# Substitutions in a helical minibinder against a bacterial four-helix bundle protein

The starting design was a 66-residue minibinder that laid two helices, joined by a loop, along a bacterial four-helix bundle protein.

Target sequence: MRPFRELRVWDESHQLTLDVYRVTGSFPNDERFALTNQLRRAAYSVPFNIVEGTSRGDAECRQFLRIALGSAAELEYGLLLARDLGYLPDAEHESLSARITSVKRMLNAFIARLNATIESRTNKPPVPGRQRPMANGQRPGMQEPEAP

Starting binder: MSLRRIDRILKDLRQQLRAFIKLRRFAKEQGYPPSVIKAYESLIKEAREDIRIIERRRRRRRRRRR

Predicted starting complex, target first:
């Protein structure tokens, strides 16, 4: 449940969420329950769905990570819109956009590892009791490549 | 602001509150520093205040039947 790689992607998405809340705090008050709320929802949904997946089997975890990936893409677009509307300085947008790209890359790597594990284990028809077809001695930290 | 829009905003804010409560619990369970816990406590407080603001608008709107 607490592999080192999983904590890294969560930590990055958590920090990103805090910074989105910080930068949207200066947006016009008219946006508080509109664009600001939409951006904040997209941001917190990333770490939230990572957490939701951590207590699940691999197939369900993958589904939550796909939701997190969609939220990251939504956040990416919303921050571009905020820049084009003049609410977000170019330098902050560039920094946040690079960090969103990094989170998306880590999520895709995590999903790819789950895909491989699921296909190895289940093989289409179900293979009862097989959790790690490669070896029983493998540590849970093999769920994703090392994230930045 | 219409009642339908108000209800959508309330739904979003209540989901935000639930998400931060769960994220705070996760951070505690994983042993994250007190600064992370405090950040989520602040976000929970903000979400509750936003809910109060929008609930007040909802009560005012219902009283006027518009």
């Amino acid at each position: 449940m607490r592999p080192f790689r999983e904590l890294r992607v969560w930590d990055e998405s958590h920090q990103l969420t805090l910074d989105v809340y910080r930068v949207t705090g200066s947006f016009p008050n008219d946006e508080r329950f509109a664009l600001t709320n939409q951006l904040r929802r997209a941001a917190y949904s990333v770490p939230f769905n990572i957490v939701e997946g951590t207590s699940r089997g691999d197939a369900e975890c993958r589904q939550f990570l796909r939701i997190a990936l969609g939220s990251a893409a939504e956040l990416e677009y919303g921050l571009l819109l905020a820049r084009d509307l003049g609410y977000l300085p170019d330098a902050e947008h560039e920094s946040l956009s690079a960090r969103i790209t990094s989170v998306k890359r880590m999520l895709n790597a995590f999903i790819a590892r789950l895909n491989a594990t699921i296909e190895s284990r289940t093989n289409k028809p179900p293979v009862p009791g097989r959790q790690r077809p490669m070896a029983n001695g493998q540590r849970p930290g093999m769920q994703e490549p090392e994230a930045p | 602001m219409s009642l339908r829009r108000i209800d959508r905003i309330l739904k979003d804010l209540r989901q935000q509150l639930r998400a931060f409560i769960k994220l705070r619990r996760f951070a505690k369970e994983q042993g994250y520093p007190p600064s992370v816990i405090k950040a989520y406590e602040s976000l929970i407080k903000e979400a509750r205040e936003d809910i109060r603001i929008i609930e007040r608008r909802r009560r005012r709107r219902r009283r006027r039947r518009r």

On binder helix 1, Gln16, Ala19 and Phe20 gathered around target Tyr44, while Leu23 and Phe26 met target Trp10 and Val51. Helix 2 ran along target His14, Leu18 and Tyr21, and both helices enclosed target Phe33. Salt bridges reached target Arg32, Arg41 and Glu52. All structures were modelled, and every binding effect is a prediction rather than a measurement.

Each variant was compared with its parent, the best design at that point. Substitutions always refer to the binder.

## 1. Q16V/A27W/Q30D

Binder Gln16 hydrogen-bonded to target Tyr21 and Tyr44; Ala27 and Gln30 grazed target Trp10 and Met1, respectively. Following these substitutions, the complex showed greatly impaired predicted binding. Trp27 gained packing against target Trp10 and Val51, but Val16 lost both hydrogen bonds, suggesting that a short, branched side chain fitted poorly there.

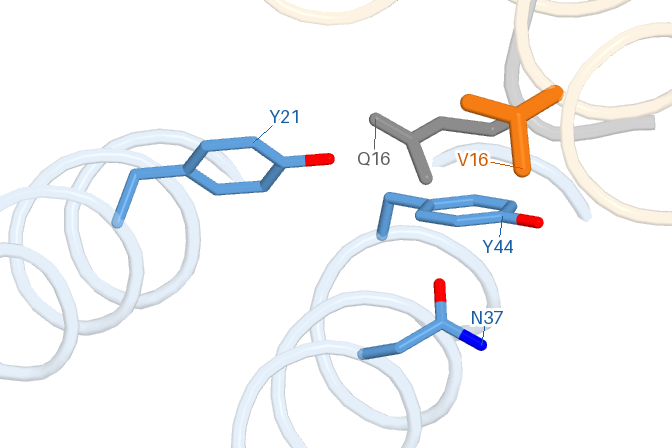
Q16V beside target Tyr21, Asn37 and Tyr44, with the old side chain gray, the new one orange and target residues blue. Each close-up shows one of several predicted models, with close polar atoms joined by dashes; the text counts only contacts that most of the models share.

## 2. R5Y/L23K/R57M

Binder Leu23 nestled among target Trp10, Pro47, Phe48 and Val51, whereas both arginines made only glancing contact. As far as predicted binding went, this set was highly detrimental. The variant could not be placed reliably, plausibly because burying a charged lysine in that hydrophobic patch is costly.

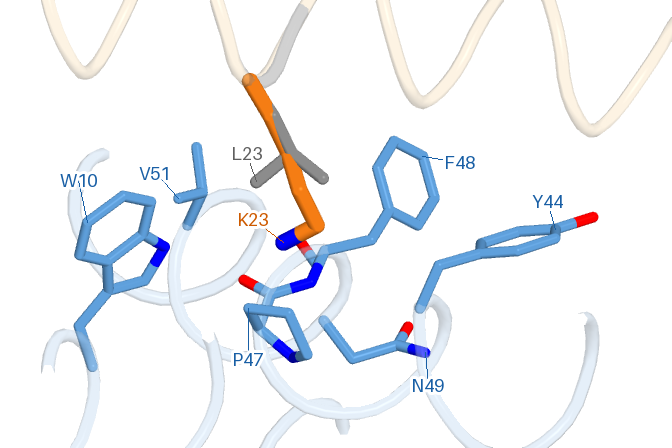
L23K superimposed on the parent's pose, near target Trp10, Pro47, Phe48 and Val51.

## 3. A19G/F26Y/Q30R

Binder Ala19 rested on target Tyr44 and Phe48, and Phe26 on target Trp10 and Val51; Gln30 was peripheral. For this binder, the combination was predicted to hinder binding severely. No dependable pose emerged. Glycine may have destabilized helix 1 while removing a packing methyl group, although its effect was not isolated.

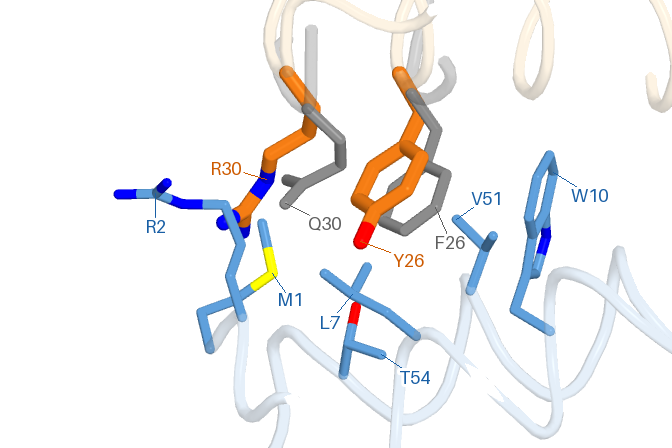
F26Y/Q30R overlaid on the parent's pose, near target Met1, Leu7, Trp10 and Val51.

## 4. V36M/L43N/R57Y

On binder helix 2, Val36 contacted target His14, Leu43 met target Tyr21, and Arg57 brushed target Phe33. With these substitutions, computed binding got much worse. Met36 additionally reached target Trp10 and Asn43 still touched target Tyr21, so the contacts offered little explanation. Polar asparagine may have been a poorer partner for the ring.

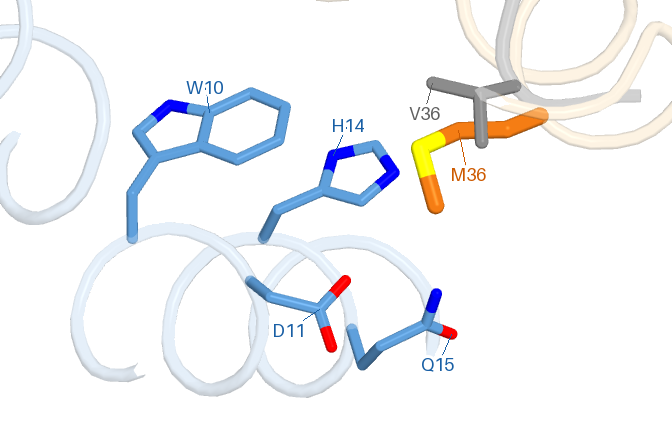
V36M with target Trp10, Asp11, His14 and Gln15.

## 5. R5L/D12N/L43W

Binder Arg5 skimmed target Ala34, Asp12 formed a salt bridge with target Arg41, and Leu43 lay against target Tyr21. In our computational screen, this set was predicted to weaken binding greatly. Asn12 lost the bridge. Trp43 spread over target Thr17, Leu18 and Tyr21 while binder Ala39 and Tyr40 lost packing, suggesting that the indole crowded its neighbours.

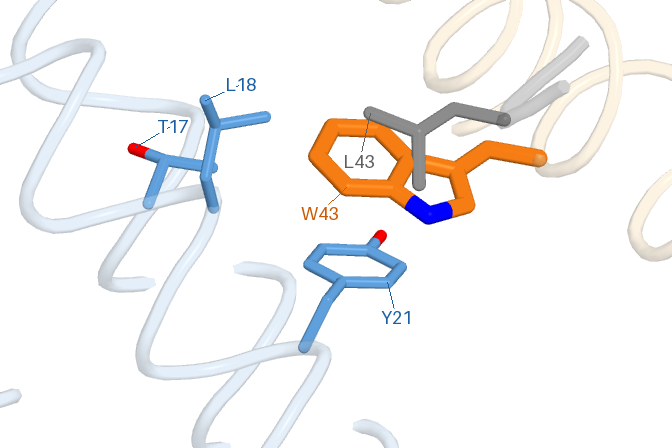
L43W with target Thr17, Leu18 and Tyr21.

## 6. L13A/Q16E/L43I

Binder Leu13 touched target Phe33, Gln16 linked target Tyr21 and Tyr44, and Leu43 also met target Tyr21. The modelled complex bearing these substitutions was likely tighter, and the variant became the parent.

Glu16 kept both hydrogen bonds and Ile43 kept its packing, while Ala13 lost contact. Binder Phe26 additionally reached target Leu7. A carboxylate may accept a stronger hydrogen bond from the tyrosine hydroxyl, but no single substitution could be credited.

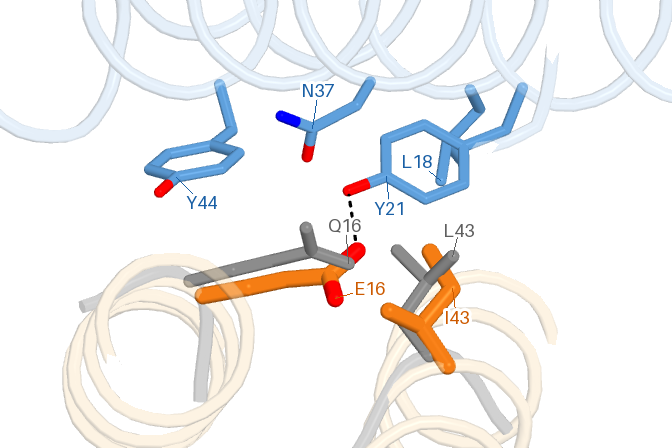
Q16E/L43I with target Leu18, Tyr21, Asn37 and Tyr44.

## 7. A13L/F26W/Y32K

Binder Ala13 had no stable partner, Phe26 contacted target Leu7, Trp10 and Val51, and Tyr32 in the loop lay on target Trp10 and Asp11. Following these substitutions, the complex showed improved predicted binding, and all three were carried forward.

Leu13 recovered target Phe33, and Trp26 covered target Trp10 and Val51. Lys32 still leaned on target Trp10 and added a salt bridge to target Asp11. Lysine's aliphatic stem and charged tip probably suited this pair, although the larger ring and restored leucine may also have contributed.

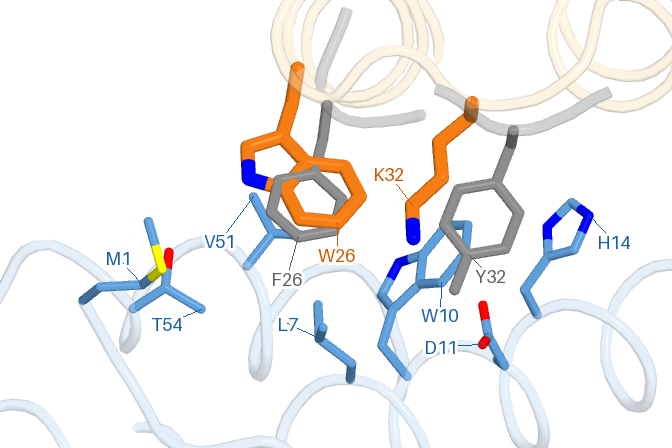
F26W/Y32K with target Leu7, Trp10, Asp11 and Val51.

## 8. E16D/L23S/V36H

Binder Glu16 bonded to target Tyr21 and Tyr44, Leu23 contacted target Phe48 and Val51, and Val36 met target His14. For predicted binding, this combination was strongly detrimental. Asp16 gained a salt bridge to target Arg41 but lost target Tyr21, and Ser23 scarcely reached target Phe48. Shortening both side chains probably cost more than the new ion pair returned.

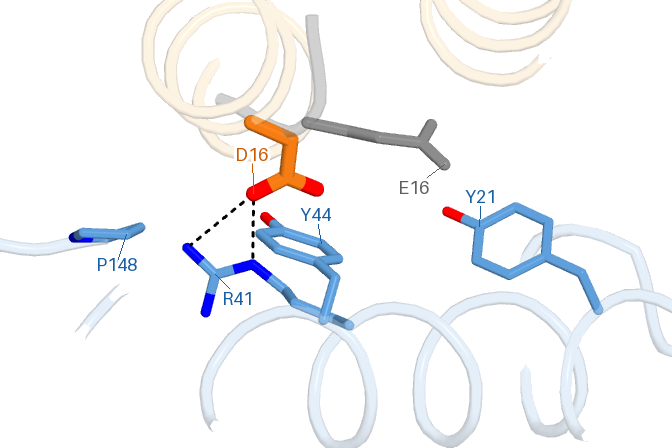
E16D with target Tyr21, Arg41 and Tyr44.

## 9. E16D/K22R/Y40R

Binder Glu16 engaged the two target tyrosines, Lys22 paired with target Glu52, and Tyr40 hydrogen-bonded to target His14. For this binder, the substitutions were expected to hinder binding greatly. Without a trustworthy pose, the cause remained uncertain; aspartate's shorter reach and the loss of the ring at position 40 were both candidates.

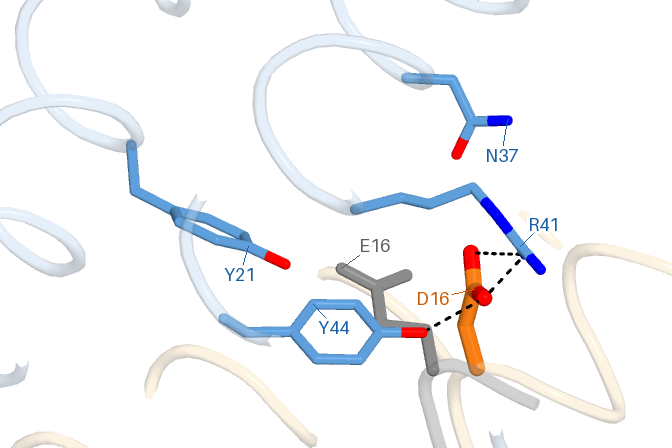
E16D with target Tyr21, Asn37, Arg41 and Tyr44.

## 10. K32P/V36I/Y40V

Binder Lys32 engaged target Trp10 and Asp11, while Val36 and Tyr40 shared target His14. With these substitutions, modelled binding got far worse. The binder shifted, Pro32 and Val40 made no lasting contact, and Ile36 only grazed target His14. The loop and the start of helix 2 had apparently lost their anchors.

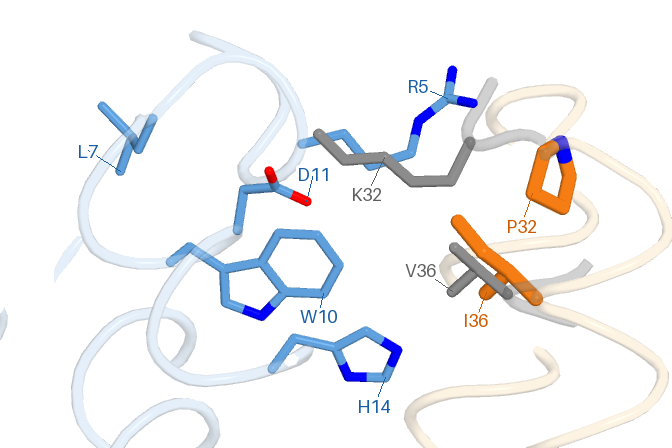
K32P/V36I with target Trp10, Asp11 and His14.

## 11. F20L/L23F/A39Q

Binder Phe20 lay against target Tyr21 and Tyr44, Leu23 against target Phe48 and Val51, and Ala39 against target Leu18. This set was predicted to weaken binding. In a shifted pose, Phe23 met target Tyr44, Pro47 and Phe48, while Leu20 hardly reached target Tyr21. Extra bulk at position 23 or 39 may have displaced the helices.

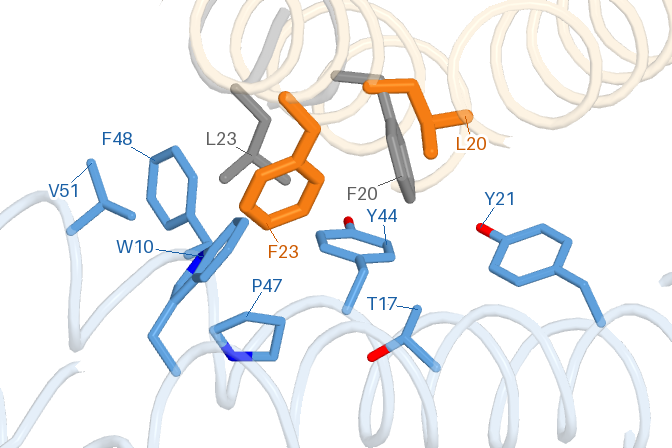
F20L/L23F with target Tyr21, Tyr44, Pro47 and Phe48.

## 12. E16Q/W26F/I54V

Binder Glu16 bonded to target Tyr21 and Tyr44, Trp26 covered target Trp10 and Val51, and Ile54 touched target Phe33. The modelled complex was likely looser than with the parent. All three replacements kept those partners, so contacts alone did not explain the decline. Smaller hydrophobic surfaces or the change to an amide may have mattered.

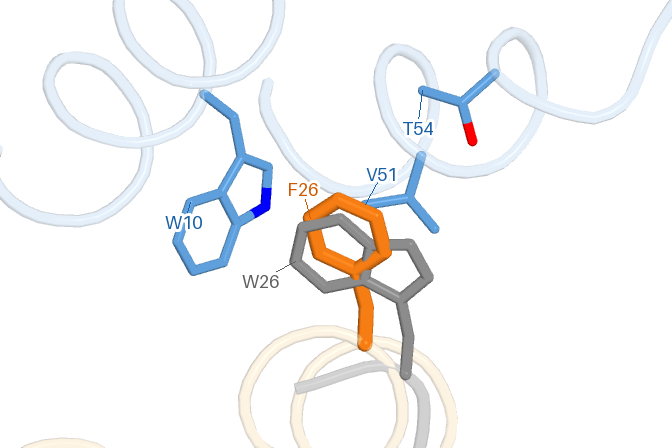
W26F with target Trp10, Val51 and Thr54.

## 13. E16Q/K22R/K32Y

Binder Glu16 spanned the target tyrosines, while Lys22 and Lys32 paired with target Glu52 and Asp11, respectively. Following these substitutions, the complex showed impaired predicted binding. Gln16 retained its hydrogen bonds and Arg22 its salt bridge, but Tyr32 touched only target Trp10. Losing the bridge to target Asp11 was a plausible, though not isolated, cause.

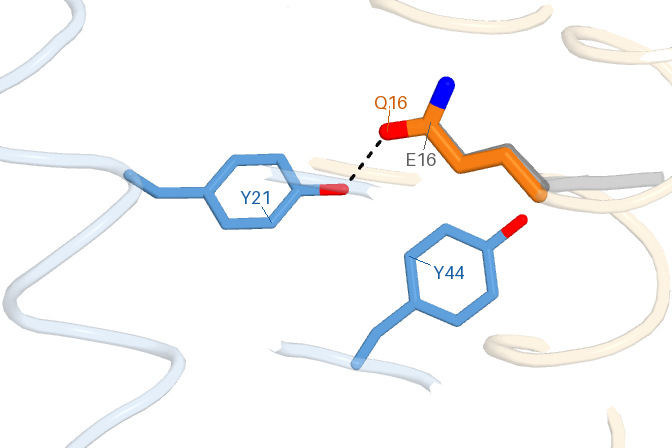
E16Q with target Tyr21 and Tyr44.

## 14. L23T/V36R/D50S

Binder Leu23 contacted target Phe48 and Val51, Val36 met target His14, and Asp50 formed a salt bridge with target Arg32. As far as computed binding went, the set was highly detrimental. The pose moved, leaving Thr23 and Arg36 with marginal contacts, while Ser50 held target Arg32 through a hydrogen bond. Lost hydrophobic packing and charge pairing probably both contributed.

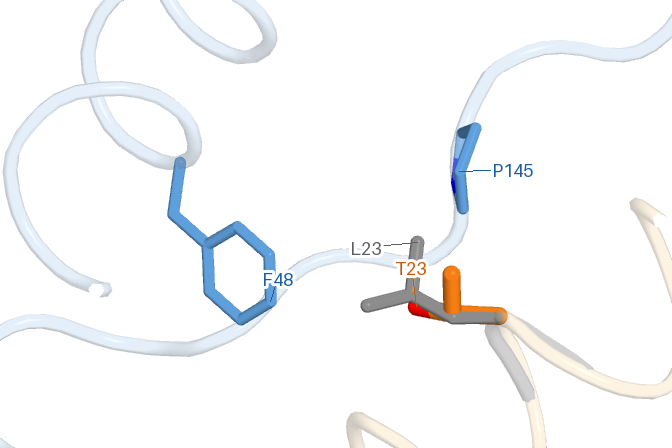
L23T near target Phe48 and Pro145, with the parent superimposed on the variant's pose.

## 15. D12E/F20L/A39S

Binder Asp12 engaged target Asn37 and Arg41, Phe20 contacted target Tyr21 and Tyr44, and Ala39 met target Leu18. For this binder, the combination was predicted to help binding, and the variant became the parent.

Glu12 kept the hydrogen bond to target Asn37 but lost the salt bridge. Leu20 rested on target Tyr21 and Ser39 on target Leu18. Elsewhere, binder Glu46 paired with target Arg40 and Tyr40 reached target Leu18, so the gain may have come from subtle repacking.

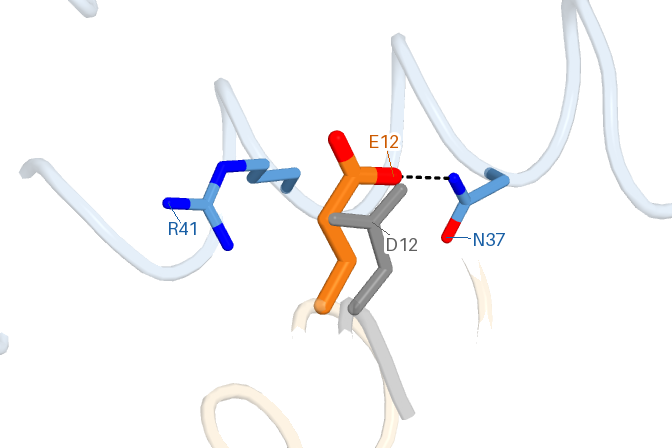
D12E with target Asn37 and Arg41.

## 16. E16M/L23I/I43L

Binder Glu16 engaged both target tyrosines, Leu23 touched target Pro47, and Ile43 met target Tyr21. With these substitutions, predicted binding stayed about where it was, and the parent was retained. Met16 lost the bond to target Tyr21 but kept target Tyr44, while Ile23 reached target Trp10 and Phe48. New packing may have offset the lost bond.

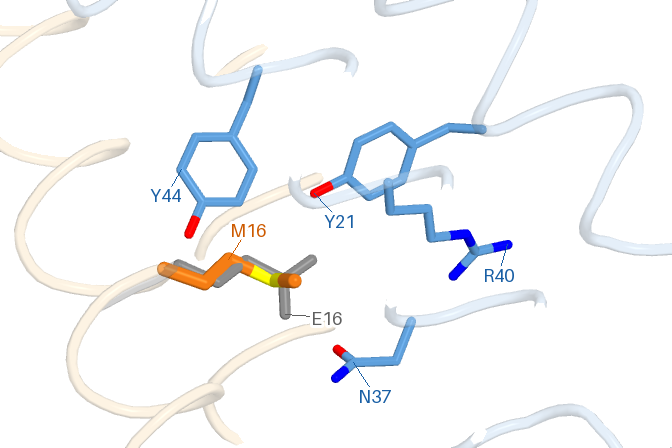
E16M with target Tyr21, Asn37, Arg40 and Tyr44.

## The best design and what the predictions favor

Variant 15 was the best overall, with a confidently modelled interface and far better predicted binding than the starting design. It carried D12E/Q16E/F20L/F26W/Y32K/A39S/L43I.

Final binder: MSLRRIDRILKELRQELRALIKLRRWAKEQGKPPSVIKSYESIIKEAREDIRIIERRRRRRRRRRR

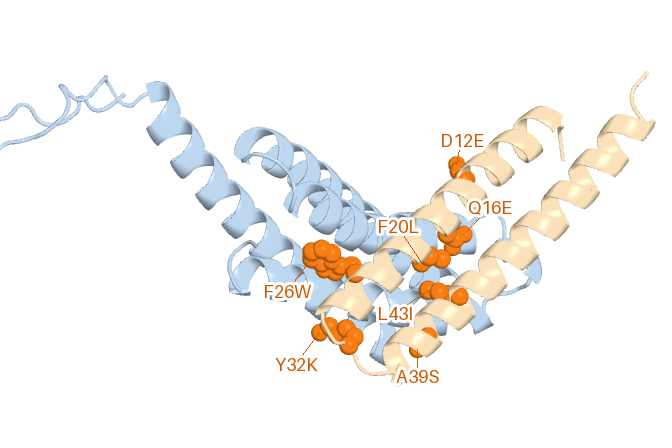
The final complex, with the target pale blue, the binder pale orange and side chains that differ from the start as orange spheres.

Because substitutions came in groups, preferences at single positions are inferences. On binder helix 1, the predictions favor a long side chain at 16, particularly glutamate, against target Tyr21 and Tyr44. They favor alanine at 19, leucine or isoleucine at 23, and tryptophan at 26 over the hydrophobic surface spanning target Trp10, Pro47, Phe48 and Val51. On helix 2, they favor a small residue at 39, tyrosine at 40 beside target His14, and isoleucine or leucine at 43. Binder isoleucines 9, 53 and 54 covered target Phe33 in the final model.

Around this core, the predictions favor complementary charges: binder Lys22 and Lys32 opposite target Glu52 and Asp11, and binder Glu46 and Asp50 facing target Arg40 and Arg32. They disfavor short side chains at 16, polar or aromatic ones at 23, asparagine or tryptophan at 43, and loss of the contacts at 32 and 40. Every variant that replaced binder Val36 also fared much worse in the models.